# Nanobody swaps against a DUF6916 family protein

Target, a DUF6916 family protein from Spartinivicinus: MLATLTHQDFNKEINTPFIIKTNKSELILELAEVKVLRKAQGENQRDQFSLLFKGDAECFLPQQIYQLNHEIMGELSLFLVPVGRDHQSDHIQEGAYLYEAVFT

Starting nanobody, numbered sequentially along the chain: QVQLQESGGGLVQAGGSLRLSCAASGSIFSFFLTGWYRQAPGKEREFVAGIFDFDYTIYADSVKGRFTISRDNDTVYLQMNSLKPEDTAVYYCAAIEASYGAAGEATEYWGQGTQVTVSS

Structure prediction before any mutation:
């Protein structure tokens, strides 16, 4: 499943919500960016890429694997790394938390 | 069996520099993520810097421009410049193996930690 997904698959879903299921609530991550990191070395290998997710300003997600659900892409298990806040683009003193997922 | 050994911590004045090292007993190229985390008293452990298996690096916003992660062979380094009192923490080296699939699994290997204290 994850091994066959490409950055082109995710590019179609920029600015759409990915939902994290917890026992108590739903948490929404918006796919903000898809970045190609390394072009494929062989014809049957995929390009390596990263996803940047924008979350909530008040709910922090620690680094771990999360189960995400998306209307089109279905169920995904992604390792998310919190990398900071989006302060400058929104002019908000407490910007939304940002998370990165890397596909290799 | 992977073993991680940190070194290079200590006491330093604000504005100073330290270089942390993390020696691994296995190849770090087999891990999805190798990197550094820190934990200050009374706070949760937080990500500092990481390097993915093809030398892609990522930094927490609080350390960007001041810290640099690098590696050679089985050693990962964290160069910490322009240190501030708020950087005071125990710094942990970690290596993460992530298994992709429907279930998704991560196996985490952690060092014992090294204390970094930044005095004003």
């Amino acid at each position: 499943m994850l091994a066959t997904l490409t950055h082109q698959d995710f590019n179609k879903e920029i600015n759409t919500p990915f939902i994290i299921k917890t026992n108590k609530s739903e948490l929404i991550l918006e796919l903000a960016e898809v970045k190609v990191l390394r072009k494929a070395q062989g014809e049957n290998q995929r390009d390596q890429f990263s996803l940047l997710f924008k979350g909530d300003a008040e709910c922090f997600l620690p680094q771990q694997i999360y189960q995400l659900n998306h209307e089109i892409m279905g169920e995904l298990s992604l390792f998310l790394v919190p990398v900071g806040r989006d302060h400058q683009s929104d002019h908000i003193q407490e910007g939304a938390y940002l998370y990165e997922a890397v596909f290799t | 069996q992977v073993q991680l050994q940190e070194s290079g911590g200590g006491l330093v004045q604000a504005g100073g520099s330290l270089r942390l090292s993390c020696a691994a007993s296995g190849s770090i190229f087999s891990f999805f993520l190798t990197g550094w985390y820190r934990q200050a008293p009374g706070k949760e452990r937080e990500f500092v810097a990481g390097i993915f298996d093809f030398d892609y690096t990522i930094y927490a916003d609080s350390v960007k421009g001041r810290f640099t992660i690098s590696r050679d062979n089985d050693t990962v380094y964290l160069q910490m410049n322009s240190l501030k009192p708020e950087d005071t923490a125990v710094y942990y080296c970690a290596a993460i193996e992530a298994s992709y699939g429907a279930a998704g699994e991560a196996t985490e290997y952690w060092g014992q930690g090294t204390q970094v204290t930044v005095s004003s």

All structures and binding outcomes here were predicted by computation, and none was measured.

## Round 1: F32->Y

In the binder's CDR1, F32 lay against target F79, V102 and T104. Carrying F32->Y, the modelled complex appeared more stable than the starting one, and the variant became the running best. Y32 still touched target F79 and T104 and formed a hydrogen bond to the V102 backbone. The added hydroxyl probably supplied a polar anchor while the ring preserved the packing.

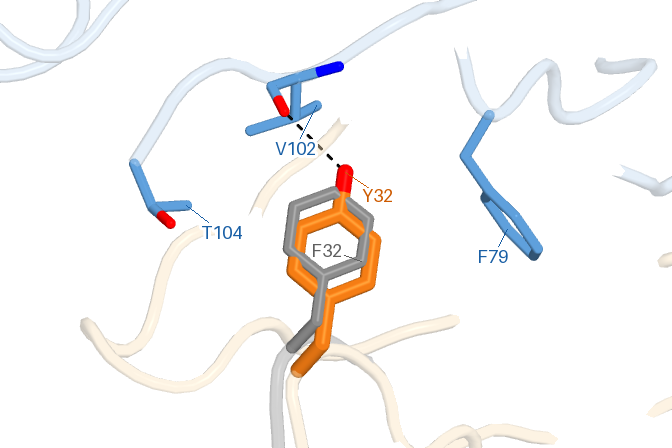
F32->Y beside target F79, V102 and T104, with the old side chain gray, the new one orange and target residues blue. Dashes in these pictures mark polar contacts in a single prediction; a bond that most other predictions lack is treated as absent in the text.

## Round 2: D53->G + F54->S + G101->A

In CDR2, D53 grazed target T104, while F54 covered target L37, R38, Q48, V102 and T104. G101, in CDR3, brushed target L2 and V102. This form was predicted to perform far worse than the running best and could not be placed reliably. Losing the broad F54 contact or loosening CDR2 with glycine may have contributed.

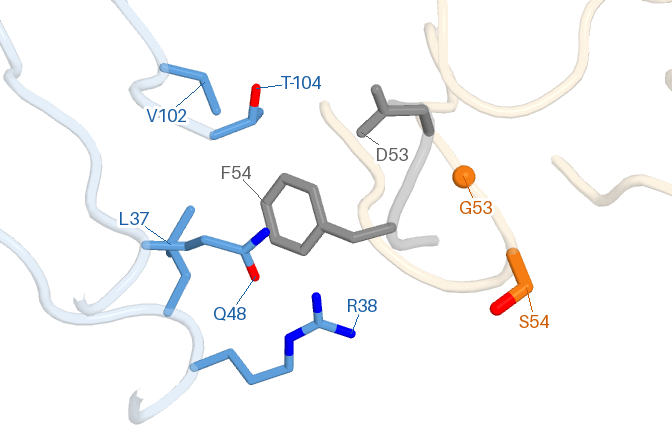
F54->S + D53->G overlaid on the earlier pose, near target L37, R38, Q48, V102 and T104.

## Round 3: Y59->I

Y59, in CDR2, made only glancing contact with target V83. With Y59->I in place, predicted binding was about the same, and the swap was not kept. I59 had no consistent target contact, while neighboring I58 shifted from target V81 to V83 and E100. Position 59 seemed peripheral.

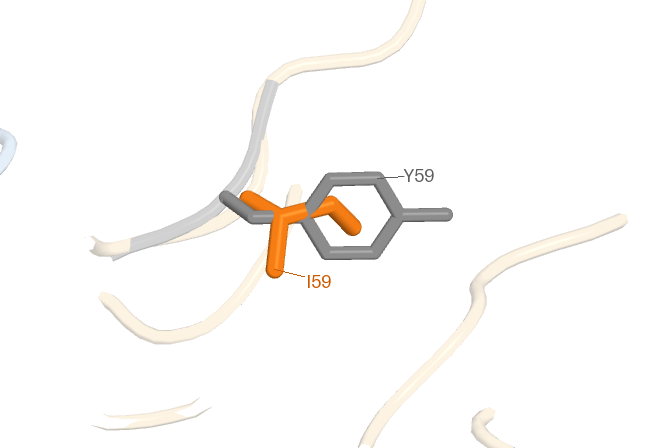
Y59->I, with no target residue close enough to draw.

## Round 4: Y32->R

Binder Y32 rested on target F79 and T104 and hydrogen-bonded to the V102 backbone. When it came to Y32->R, predicted binding got far worse, and no dependable pose emerged. Arginine can donate hydrogen bonds, but its flexible, charged side chain was probably a poor substitute for a ring beside target F79.

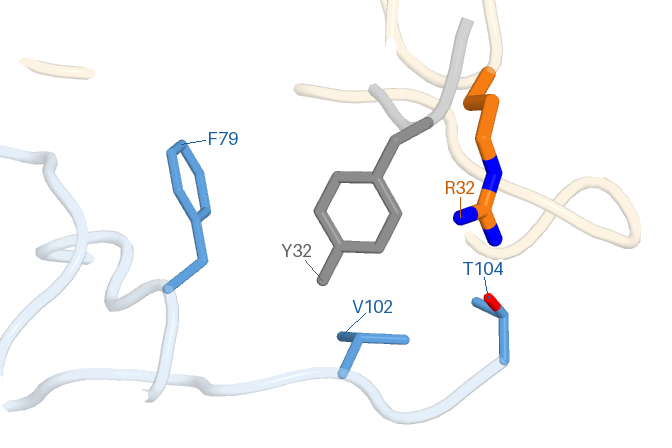
Y32->R overlaid on the earlier pose, near target F79, V102 and T104.

## Round 5: Y32->S

Serine replaced the same tyrosine, which bridged target F79, T104 and the V102 backbone. Per the model, binding moved sharply downward from the running best, leaving the binder's placement uncertain. Serine retains a hydroxyl, but it was likely too short to reach that backbone or fill the ring's space.

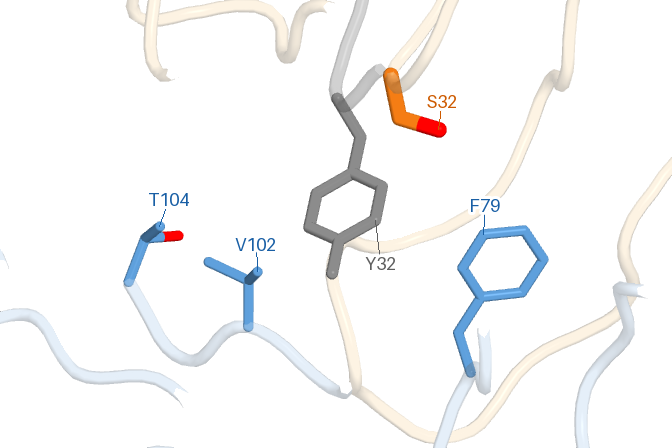
Y32->S beside target F79, V102 and T104.

## Round 6: D53->S + A102->I

Binder D53 skimmed target T104, and A102, in CDR3, lightly touched target L2, I65 and S77. Carrying both swaps, the modelled complex appeared far less stable than the running best and had no trustworthy pose. Branched isoleucine may have crowded CDR3, although such faint original contacts did not explain so large a loss.

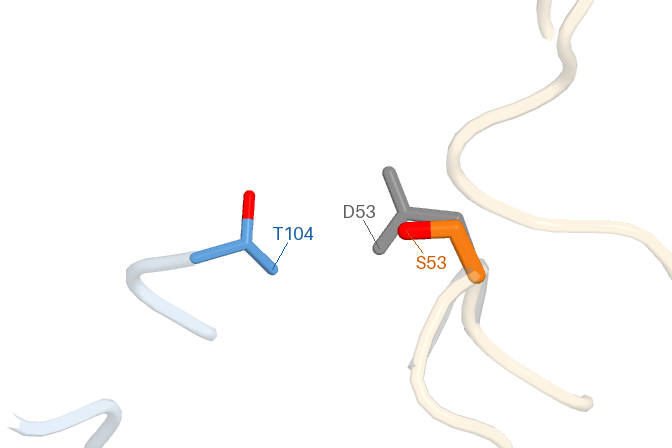
D53->S overlaid on the earlier pose, near target T104.

## Round 7: Y32->L + Y100->G

Binder Y32 engaged target F79, V102 and T104. Y100, in CDR3, leaned on target L2 and T104 and hydrogen-bonded to R46. This form was predicted to perform far worse than the running best, and its contacts could not be assigned. Leucine lacks the ring and hydroxyl of Y32, and glycine may have made CDR3 too mobile.

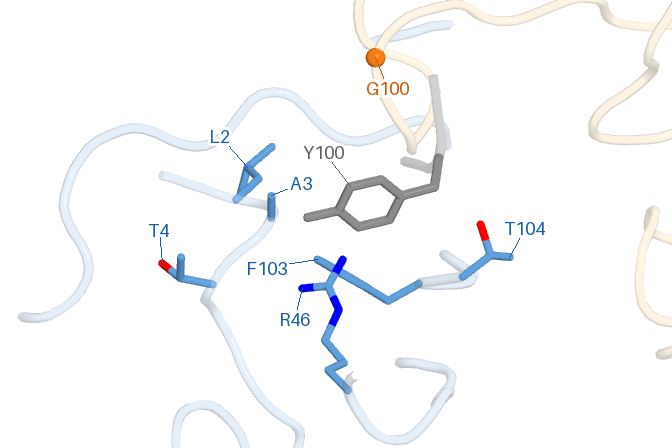
Y100->G overlaid on the earlier pose, near target L2, R46, F103 and T104.

## Round 8: Y56->T + Y100->P + A106->G

Y56, in CDR2, contacted target L37 and V102 and hydrogen-bonded to E100. In CDR3, Y100 met target L2, R46 and T104, and A106 sat against target I65 and F79. With these swaps in place, the binder was expected to bind far worse, and no clear pose emerged. The smaller side chains probably gave up hydrophobic contact, while proline may have distorted CDR3.

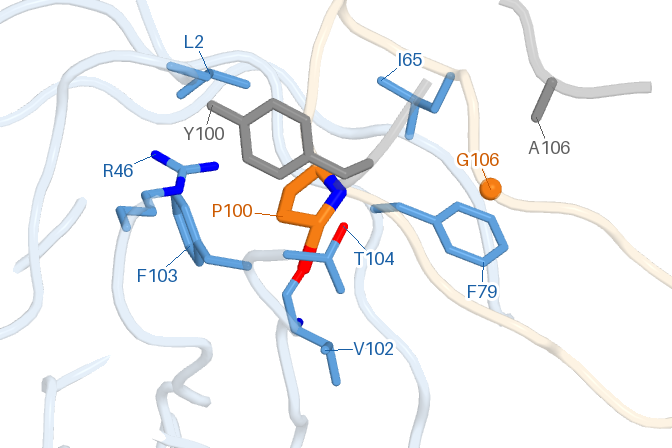
Y100->P + A106->G near target L2, R46, I65, F79 and T104.

## Round 9: F52->D + Y56->D + I58->D

These CDR2 residues covered a largely nonpolar patch: F52 met target V102, Y56 met target L37, V102 and E100, and I58 met target V81. With three aspartates, predicted binding got far worse, and the binder could not be positioned with confidence. Burying charges on that patch was probably costly, and target E100 may have repelled them.

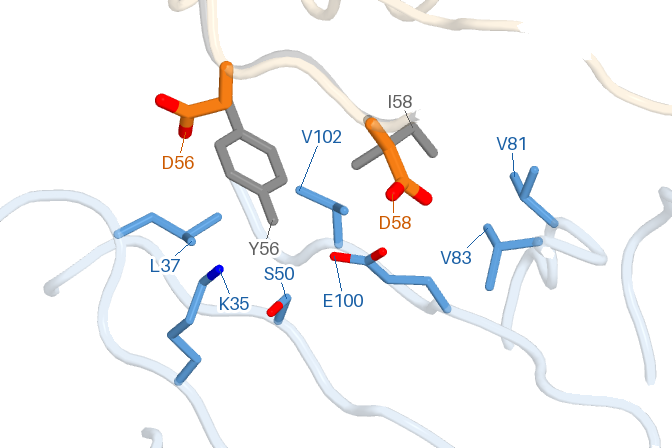
Y56->D + I58->D overlaid on the earlier pose, near target L37, V81, E100 and V102.

## Round 10: Y56->K + I58->T + G101->T

Binder Y56 lay on target L37 and V102 and bonded to E100, I58 touched target V81, and G101 brushed target L2 and V102. Per the model, binding moved far below the running best, with no reliable pose. Lysine could in principle pair with target E100, but any such attraction apparently failed to offset the lost ring and the two threonine swaps.

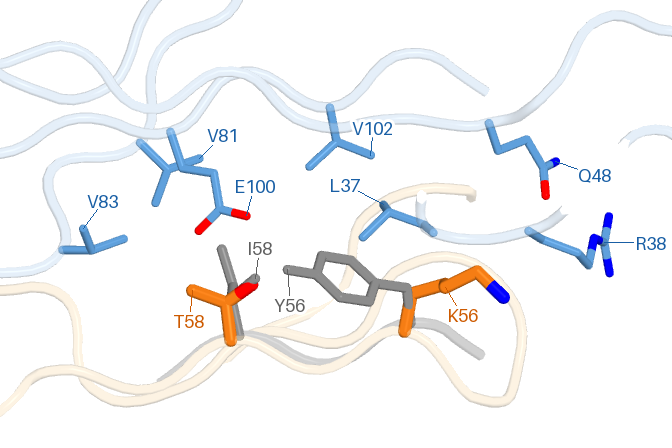
Y56->K + I58->T overlaid on the earlier pose, near target L37, V81, E100 and V102.

## Round 11: G101->R + A102->N + E108->P

All three CDR3 residues made light contacts: G101 with target L2 and V102, A102 with target L2, I65 and S77, and E108 with target Q63. Carrying these swaps, the modelled complex appeared far less stable than the running best, and its geometry was uncertain. The old contacts explained little, though arginine's bulk or proline's rigidity may have reshaped the loop.

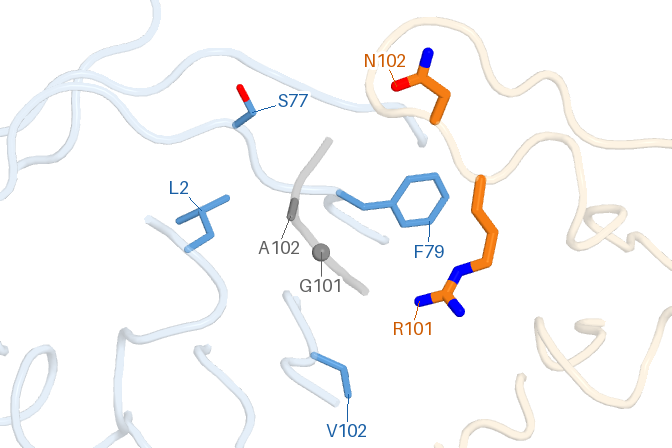
A102->N + G101->R overlaid on the earlier pose, near target L2, S77, F79 and V102.

## Round 12: F54->N + Y100->N

Binder F54 spanned target L37, R38, Q48, V102 and T104, while Y100 touched target L2 and T104 and bonded to R46. This form was predicted to perform far better than the running best and replaced it.

N54 hydrogen-bonded to target Q48 and, through its own backbone, to R38, while nestling against Q48 and T104. N100 had no consistent contact. Target T104 lost its contact with binder Y32 but gained packing from F52 and a hydrogen bond from D53, and binder Y56 settled against target E100. A compact amide probably suited the polar edge around target Q48, although neither swap was tested alone.

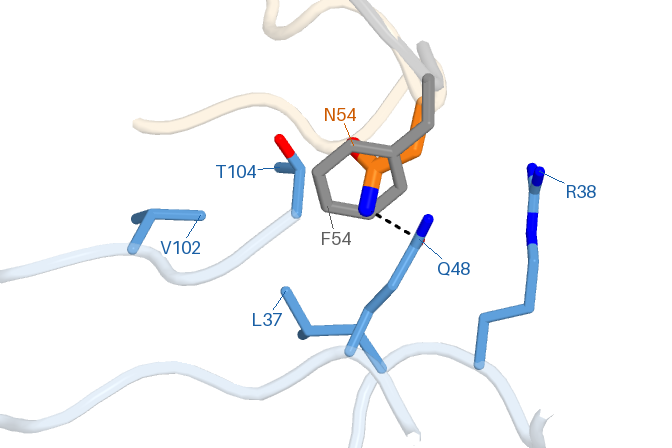
F54->N beside target L37, R38, Q48, V102 and T104.

## Round 13: L33->F + I96->F

L33, in CDR1, grazed target F79 and V81, and I96, in CDR3, pressed against target F79. With both phenylalanines in place, the binder was expected to bind far worse, and it found no convincing pose. There was probably too little room for two more rings around target F79.

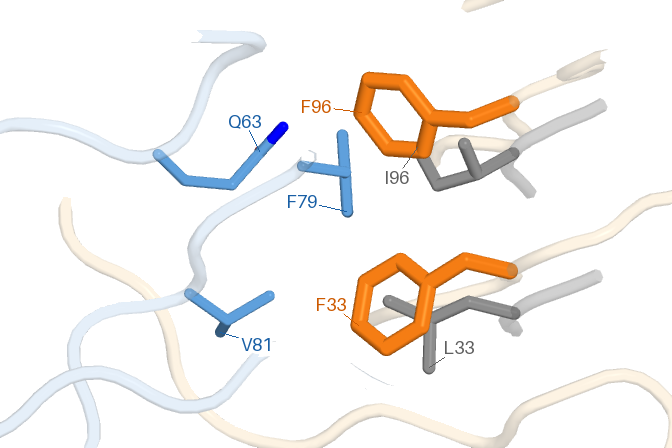
I96->F + L33->F near target Q63, F79 and V81.

## Round 14: G101->A + A102->Y + A106->I

In CDR3, G101 now skimmed target F103, A102 skimmed target S77, and A106 rested on target I65 and F79. With this trio, predicted binding got better, and the variant became the running best.

Binder A101 formed a backbone-to-backbone hydrogen bond with target F79 and fitted against target A101, V102 and F103. Binder Y102 reached target L2, A3 and F103, and I106 retained target I65 and F79. Binder N100 gained contact with target T104, while Y56 lost its packing against target E100. Fuller nonpolar coverage by CDR3 likely helped, though no single swap could be credited.

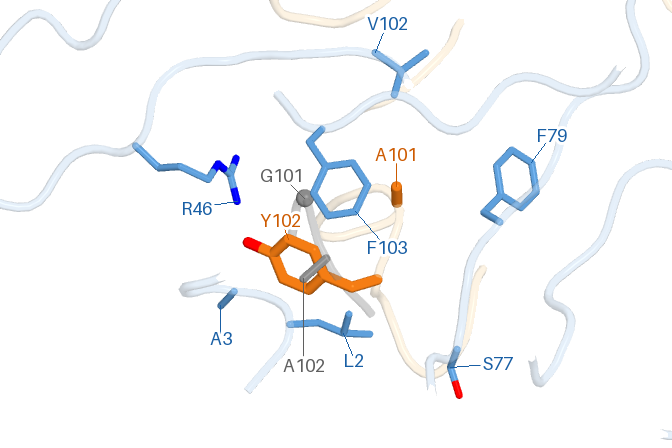
G101->A + A102->Y with the old binder overlaid on the new pose, near target L2, A3, F79, V102 and F103.

## Round 15: S99->E

S99, in CDR3, had no consistent contact with the target. Per the model, binding after S99->E moved neither clearly up nor down, so serine stayed. Glutamate found no lasting partner either, which suggested that this position faced solvent.

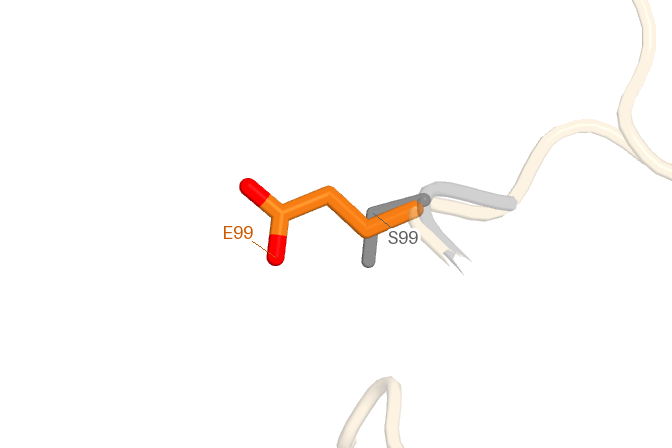
S99->E, with no target residue close enough to draw.

## Round 16: F52->W + I96->D + I106->L

Binder F52 lay against target V102, I96 brushed target Q63 and F79, and I106 covered target I65 and F79. Carrying these swaps, the modelled complex appeared far less stable than the running best and lacked a dependable pose. An oversized tryptophan, a charge beside target F79 or leucine's different branching could each have contributed.

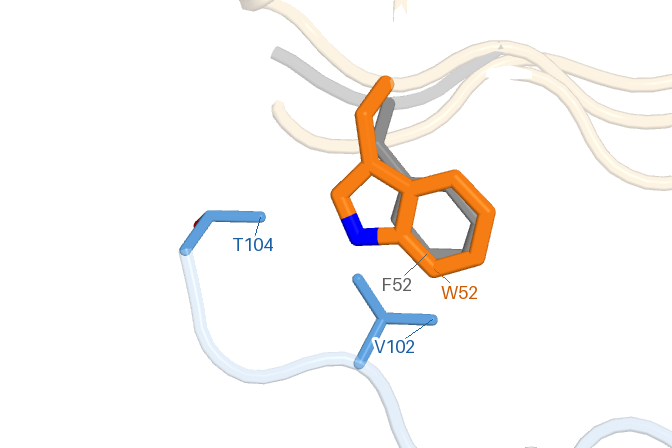
F52->W overlaid on the earlier pose, near target V102 and T104.

## Round 17: D53->S + Y102->A

Binder D53 hydrogen-bonded to target T104, and Y102 covered target L2, A3 and F103. This form was predicted to perform worse than the running best and was dropped. S53 only grazed target T104, and A102 retained just target F103. Binder N100 lost its packing and hydrogen bond with target T104, although Y56 regained packing against target E100. A looser hold on both ends of the target chain probably caused the decline.

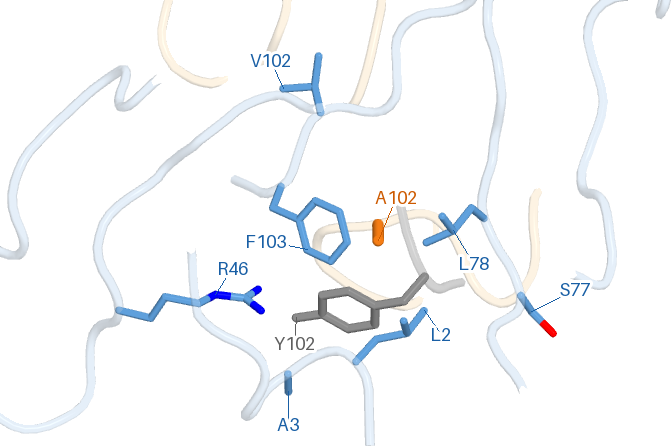
Y102->A near target L2, A3, S77 and F103.

## Round 18: D53->N

This swap removed the charge from binder D53, a hydrogen-bond partner of target T104. With D53->N in place, predicted binding was about the same, and aspartate stayed. N53 preserved the bond, suggesting that shape and hydrogen bonding mattered more here than charge.

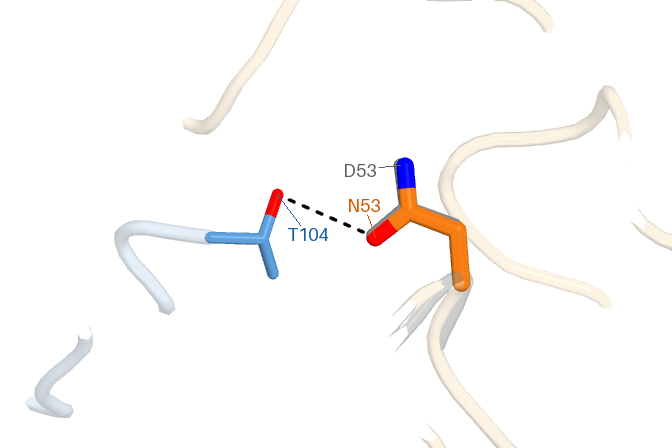
D53->N beside target T104.

## The overall best and what the target wants

The best design came from round 14 and carried F32->Y + F54->N + Y100->N + G101->A + A102->Y + A106->I. It was predicted to bind far better than the start, with a confidently modelled interface.

Final sequence: QVQLQESGGGLVQAGGSLRLSCAASGSIFSFYLTGWYRQAPGKEREFVAGIFDNDYTIYADSVKGRFTISRDNDTVYLQMNSLKPEDTAVYYCAAIEASNAYAGEITEYWGQGTQVTVSS

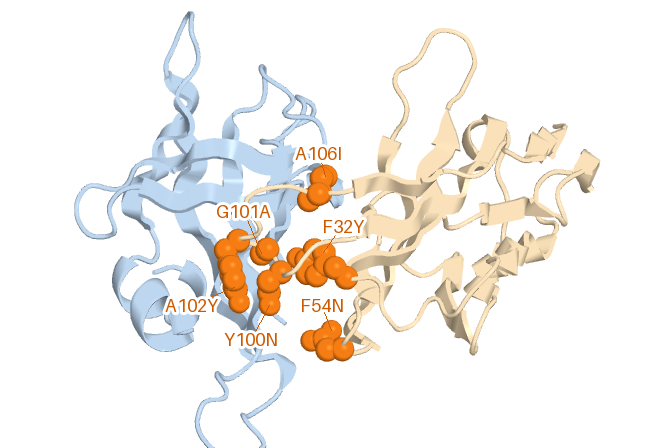
The final complex, with the target pale blue, the binder pale orange and side chains that differ from the start as orange spheres.

The predictions favored nonpolar coverage of target F79, V81 and V102, secured by hydrogen bonds. The clearest preference was for tyrosine at binder position 32, which combined a ring against target F79 with a bond to the V102 backbone. In CDR2, the favored arrangement kept F52, Y56 and I58 for packing, with aspartate or asparagine at 53 facing target T104 and asparagine at 54 facing target Q48.

In CDR3, the predictions favored polar N100, small A101, aromatic Y102 and hydrophobic I106, although these, like N54, arrived only in combinations. Framework Y37, F47 and D61 met target Q63, V81 and V83, respectively, and were never varied.

The predictions disfavored removing the ring at binder position 32. They also disfavored combinations that put charges on the nonpolar patch, added rings at 33 and 96, or introduced proline or glycine into CDR3.